# Designing a minibinder against Endonuclease V

The target is Endonuclease V from Gammaproteobacteria.

Target sequence: MKLAIDVHYNGDDYAIASGVLFKDWESAEVEAVVSVRVDEILPYQSGSFYKRELPCVLALLKKIKIEPEIIVIDGYVTLGDDQTDGLGAHLYKAIDSKIPIIGVAKNSFSGTGEKYQVFRGDSKKPLYITTAGMNLETAKNKIKSMHGKFRIPTILKRVDSECRQIVLP

Starting binder: QDVDVTLRMKDPDGKDLRIYAVFDEDGKITEAKVYRLDDDGDVVDDGDRDDDARRFVAAKISQYVFADDDDLRRQ

This is the structural model for those sequences.
């Protein structure tokens, strides 16, 4: 079982952290979607955004009974050429380095080299892949193999839309 | 922190189900619904089956999230 996570902020009021559980990299099939509302979030801080998002991700993980074999996040595990800790590195440490983290970022970060780039479909803009506890080229191949004909995999598009939704019956 | 869970699966006849539940901070279910979808994706009304749906929801959703199983059975 694999878990893809994303977080959506409603100003400084609350956040929705959503996780999509899925079995197969190449499938569009979703096993479950789990969402947590976090009512007490830190104000946005430039240069330290992981401090705002990490508690939201951890709140979600605390509710999920199934231990995923891999966690995929929207963002970087490491930042730049000096390998500064990003959200994914902080998450990896916070879960005692037990579960590999794949960071999938949609925008470049300063100093991010070509080795982190994955092109999908006909897109001329890559995804940027970073990892903790997993081989980078293996992770890049898994993300490239994911379902969908566009830059963003179907599963990652699903988790993004889930955290933005008002959940109604 | 409330937890919202959506599960999609097929029933034994191959028809789509959408299962929805909300859990409170103590793991108690405060809302549970099962939506049966027809071939066009429209929700089938199932008013008299809500108690069976809640038991089904409890069994399926507790596989994915921490919940108070005793509260699920009492609802």
């Amino acid at each position: 079982m694999k878990l893809a996570i994303d977080v959506h902020y409603n100003g400084d009021d609350y956040a929705i952290a959503s996780g999509v559980l899925f079995k197969d990299w190449e499938s569009a099939e979703v096993e479950a979607v789990v969402s947590v509302r976090v009512d007490e979030i830190l104000p946005y801080q430039s240069g330290s955004f992981y401090k705002r998002e990490l508690p939201c991700v951890l709140a979600l993980l605390k509710k999920i009974k199934i231990e995923p074999e891999i966690i995929v996040i929207d963002g970087y595990v490491t930042l730049g050429d000096d390998q500064t800790d990003g959200l994914g590195a902080h998450l990896y440490k916070a879960i005692d380095s037990k579960i590999p983290i794949i960071g999938v970022a949609k925008n470049s970060f300063s100093g991010t080299g070509e080795k982190y780039q994955v092109f999908r479909g006909d897109s001329k803009k890559p995804l940027y892949i970073t990892t903790a506890g997993m081989n980078l080229e293996t992770a890049k191949n898994k993300i490239k193999s994911m379902h969908g004909k566009f830059r963003i995999p179907t599963i990652l598009k699903r988790v993004d839309s889930e955290c933005r939704q008002i959940v109604l019956p | 922190q409330d937890v919202d869970v959506t599960l999609r699966m097929k029933d034994p006849d191959g028809k789509d189900l959408r299962i929805y539940a909300v859990f409170d901070e103590d793991g108690k279910i405060t809302e549970a619904k099962v939506y049966r979808l027809d071939d066009d994706g429209d929700v089938v009304d199932d008013g008299d089956r809500d108690d069976d749906a809640r038991r089904f929801v409890a069994a399926k959703i507790s596989q994915y999230v921490f919940a108070d199983d005793d509260d699920l059975r009492r609802q």

Every structure and binding outcome here is predicted by computation; none has been measured.

## S62->R

The binder's S62, in its helix, hydrogen-bonds through its backbone to target K65. How does arginine here change binding?

It is predicted to erode binding, so the starting design remains the incumbent, the best so far. The mutant cannot be placed reliably on the target. A long cationic side chain may be unwelcome near that lysine.

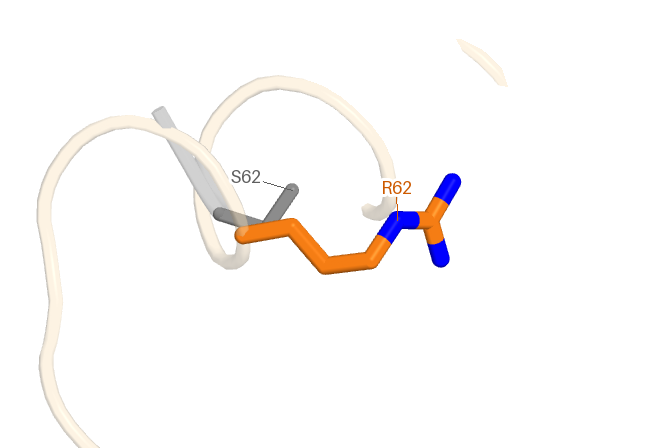
S62->R, with the old side chain gray and the new one orange; target residues, blue in other close-ups, are too distant to appear. Dashes in these pictures mark polar contacts in a single prediction; only those that persist from model to model count as bonds in the text.

## Y64->K

The binder's Y64 rests against target L21, A32 and I66 and shares a backbone hydrogen bond with target K65. With lysine at this helix position, how well does the mutant bind?

Probably far less well than the incumbent, which stays. No convincing complex emerges, suggesting that a flexible, charged side chain cannot replace a ring on this nonpolar patch.

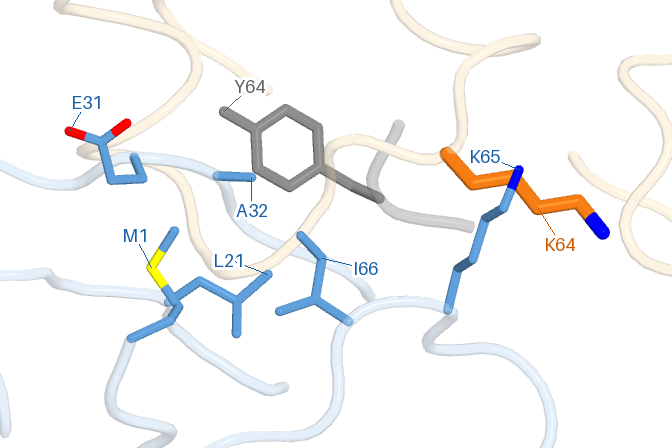
Y64->K laid onto the incumbent's pose, beside target L21, A32, K65 and I66.

## T6->S + A53->Q + F66->V

On the binder, first-strand T6 grazes target V33, and helical A53 makes no lasting contact. Loop residue F66 lies against target I64 and K65 and bonds to the K63 backbone. Is this mutant affinity-enhancing, affinity-reducing or neutral?

Neutral, by prediction, and it is not kept. S6 pairs backbones with target S35 and touches I166, while Q53 stays off the interface. V66 keeps the backbone bond and meets target K63 and K65. Position 66 apparently can do without a ring, though other gains, including a salt bridge from binder R18 to target E162, could mask a cost.

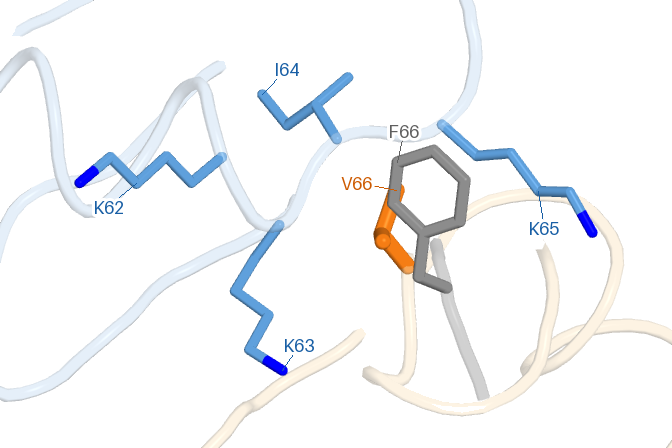
F66->V beside target K62, K63, I64 and K65.

## Y64->E

Glutamate replaces the binder ring that covers target L21, A32 and I66. Would this mutant bind less well than the incumbent?

Yes, it is predicted to bind far less well, and it is dropped. No dependable bound arrangement is found. Since both charges fare badly here, the likely problem is trading a hydrophobic ring for a group that prefers water.

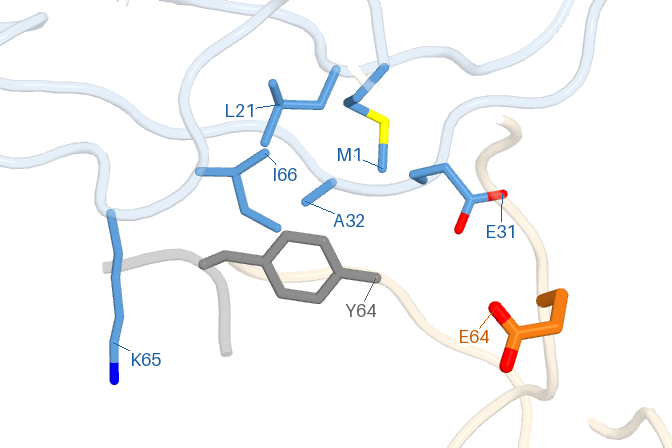
Y64->E laid onto the incumbent's pose, beside target L21, A32, K65 and I66.

## S62->R + F66->D

Binder residues S62 and F66 both hydrogen-bond to the target stretch from K63 to K65, where F66 also rests. What is the expected outcome of replacing both?

Probably diminished binding, so the incumbent stands. The mutant's position on the target is uncertain. S62->R was harmful alone, so this says little about aspartate at 66.

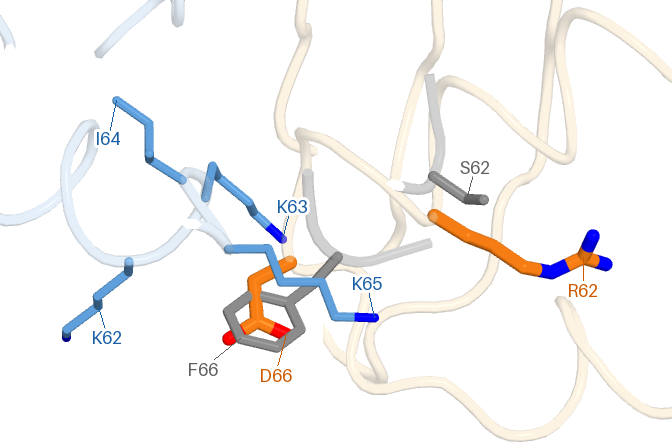
S62->R + F66->D near target K62, K63, I64 and K65.

## D4->H + Y64->F

The binder's first-strand D4 only brushes target S35 and V167, while its Y64 occupies the nonpolar patch. Does binding rise with these substitutions?

No, predicted binding stays flat, and neither is adopted. H4 pairs backbones with target R37, and F64 preserves the tyrosine's contacts, suggesting that the hydroxyl is dispensable.

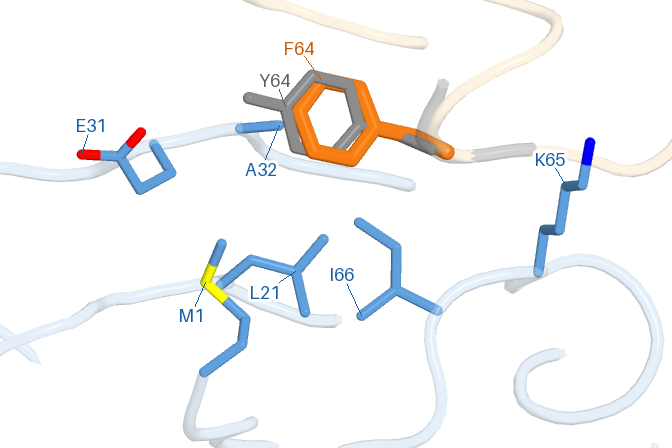
Y64->F among target M1, L21, E31, A32, K65 and I66.

## M9->L + G27->D + F66->D

Neither M9, in the binder's first strand, nor G27, in a loop, steadily touches the target. Its F66 leans on target I64 and K65. How do these substitutions change binding?

They boost predicted binding, and this mutant becomes the incumbent. L9 meets target A32, and D27 forms a salt bridge with target K63. D66 keeps its backbone bond to that lysine and now presses against it, as do binder V5 and F23. Surrounding a lysine with acidic and nonpolar groups plausibly suits both its charged tip and its hydrocarbon stem, but no substitution can be credited alone.

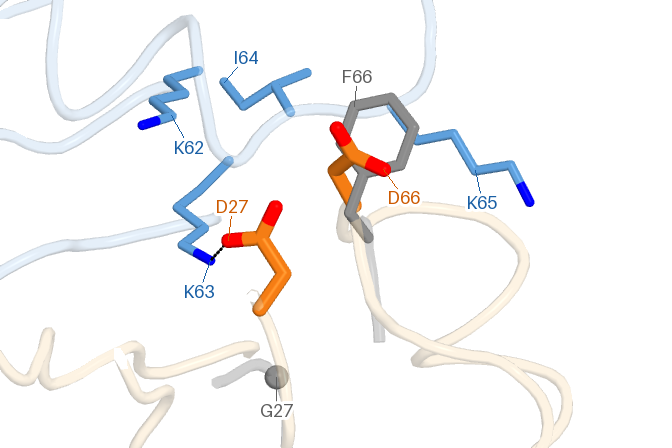
G27->D + F66->D beside target K62, K63, I64 and K65.

## R8->I + L9->M

The binder's R8 pairs backbones with target V33, forms a salt bridge with E162 and hydrogen-bonds to Q165, but lies near the target's positive R158. Binder L9 touches target A32. After both change, how well does the mutant bind?

Probably about as well as before, so the incumbent remains. I8 keeps the backbone bond and nestles against target V33, while M9 just reaches target E31. Nonpolar contact and relief from repulsion may offset the lost interactions.

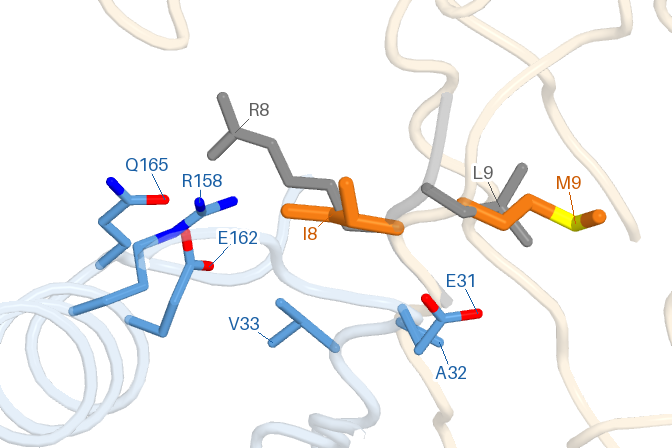
R8->I + L9->M with target E31, A32, V33, R158, E162 and Q165.

## L7->V + K33->L

The binder's L7 skims target A32, V33 and V34, and its third-strand K33 rests on target P169. Does this pair enhance affinity, reduce it or leave it alone?

It sharply reduces predicted affinity and is discarded. V7 grazes only target V33, L33 loses steady contact, and binder L9 leaves target A32. Either substitution might unsettle the binder's sheet, but these modest contact changes do not fully explain so large a drop.

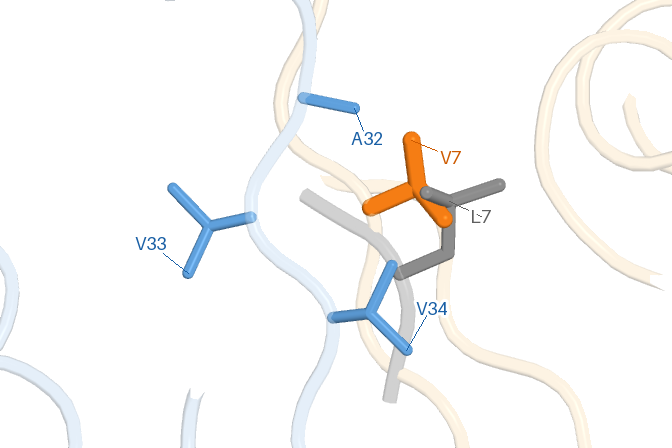
L7->V beside target A32, V33 and V34.

## D4->G

In the incumbent, D4 shares a backbone hydrogen bond with target R37. Would a glycine mutant bind less well?

Yes, it is expected to, so D4 stays. The backbone bond survives, but binder R8 loses target Q165 and binder F23 loses target K63. Glycine may loosen the strand, and it also removes a negative charge near an arginine.

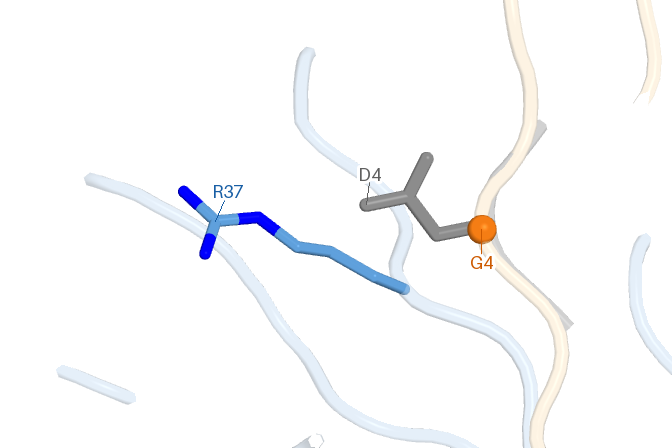
D4->G opposite target R37.

## D4->N + L7->F + F23->E

The binder's D4 pairs with target R37, its L7 lightly touches target A32 through V34, and its second-strand F23 lies against target K63. What outcome is expected from changing all three?

Probably much diminished binding, leaving the incumbent in place. N4 keeps the backbone bond, F7 meets target V34, and E23 forms a salt bridge with target K63, while binder V3 loses that lysine. The new contacts may not repay a disturbance to the binder's own packing, though the responsible substitution is unclear.

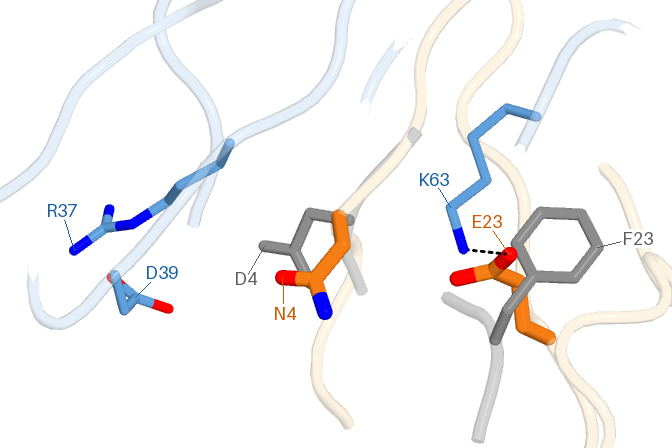
D4->N + F23->E with target R37, D39 and K63.

## R18->K + D27->E + V65->A

The binder's second-strand R18 brushes target Q165 and I166. In its loops, D27 forms the salt bridge with target K63, and V65 grazes target K63 and K65. Does binding rise with these substitutions?

No, predicted binding falls steeply, and the mutant is set aside. It has no trustworthy bound structure to explain why. Every charge is preserved, so side-chain length or shape presumably matters at one or more of these positions.

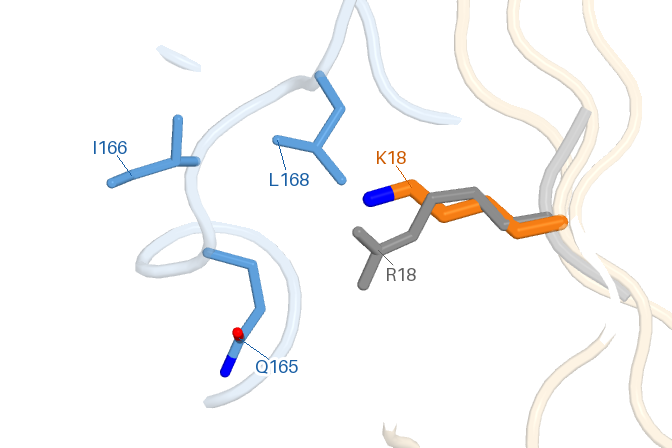
R18->K near target Q165, I166 and L168.

## D27->Y

The binder's D27 pairs its charge with target K63. What does tyrosine here do to binding?

It severely erodes predicted binding, so D27 is retained. The mutant has no reliable placement. Tyrosine cannot form the salt bridge and may crowd the loop. The starting design could be placed with glycine here, so bulk may matter alongside charge.

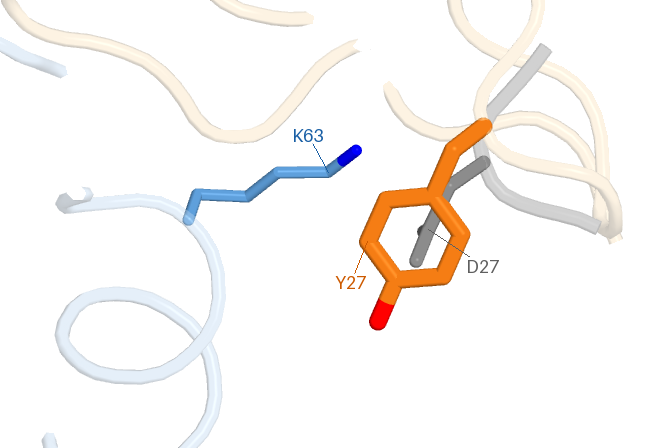
D27->Y beside target K63.

## Y64->F

The incumbent's Y64 still covers target L21, A32 and I66. Without its hydroxyl, how well does the binder bind?

Probably better than before, and this mutant becomes the incumbent. F64 retains those contacts and the backbone bond to target K65, and adds contact with target E31. A wholly nonpolar ring may settle more easily here. The same substitution brought no gain alongside D4->H in the starting design, so its benefit seems to depend on context.

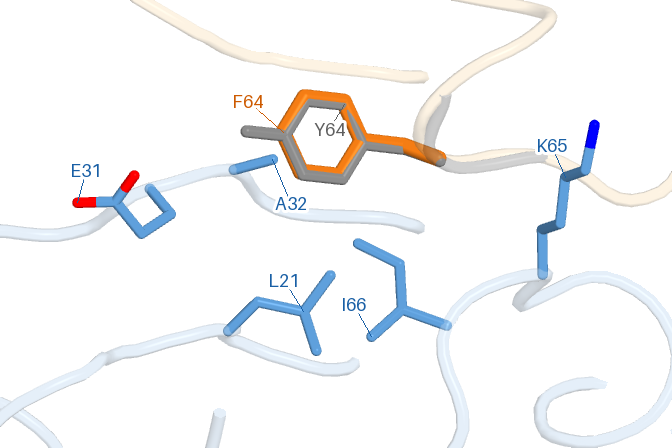
Y64->F among target L21, E31, A32, K65 and I66.

## D4->H + A21->L

The binder's D4 holds target R37 through the backbone alone, and its second-strand A21 has no steady target contact. Is this mutant affinity-enhancing, affinity-reducing or neutral?

Affinity-enhancing, as modelled, and both substitutions enter the incumbent. H4 keeps the backbone bond while adding hydrogen bonding and packing with target R37. Binder L21 stays off the interface but might firm up the fold. Their contributions cannot be separated.

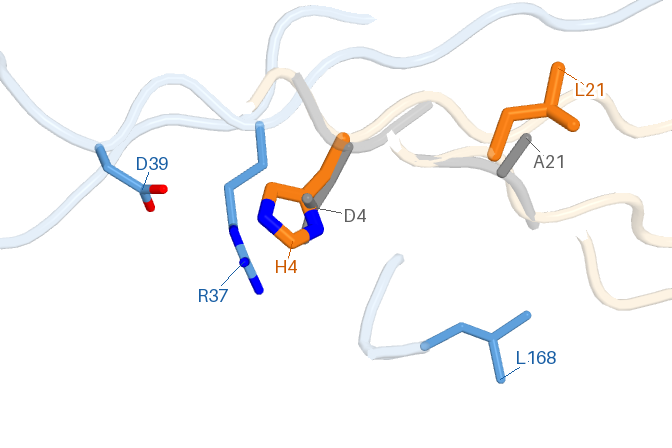
D4->H + A21->L with target R37, D39 and L168.

## D50->N + D52->A

Neither the binder's loop residue D50 nor its helical D52 makes lasting contact with the target. What is the expected outcome of removing their charges?

Probably unchanged binding, and the incumbent is kept. The replacements also lack steady contact, which likely explains the indifference.

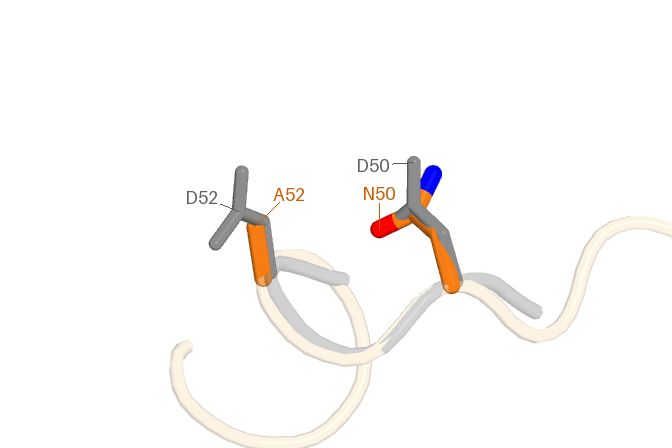
D50->N + D52->A, with no target residue near enough to draw.

## What the predictions favor

The best design carries D4->H + M9->L + A21->L + G27->D + Y64->F + F66->D and is predicted to bind far better than the start.

Final binder: QDVHVTLRLKDPDGKDLRIYLVFDEDDKITEAKVYRLDDDGDVVDDGDRDDDARRFVAAKISQFVDADDDDLRRQ

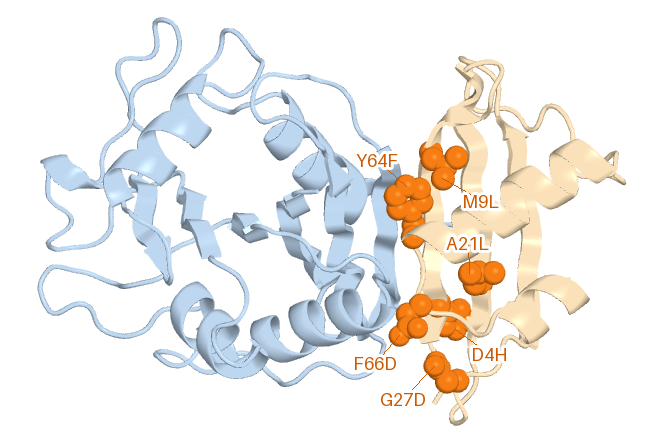
The final complex, with the target pale blue, the binder pale orange and side chains that differ from the start as orange spheres.

The predictions favor an aromatic ring at binder position 64, preferably phenylalanine in this setting, over target L21, A32 and I66. Around target K63, they favor aspartate at binder position 27, accompanied by nonpolar V5 and F23. Binder position 66 supplies a backbone bond that survives with phenylalanine, valine or aspartate.

The binder's first strand pairs with target R37, S35 and V33 through positions 4, 6 and 8. Histidine at 4 is favored together with leucine at 21, while 6 and 8 appear more tolerant. Binder L9 touches target A32, and binder R18, Y20 and Y35 cover the target's tail at L168.

The predictions argue against a charge at binder position 64, tyrosine at 27, arginine at 62 and glycine at 4. Substitutions at 7, 18, 23, 33 and 65 deserve caution, although their large predicted losses arise only in combinations.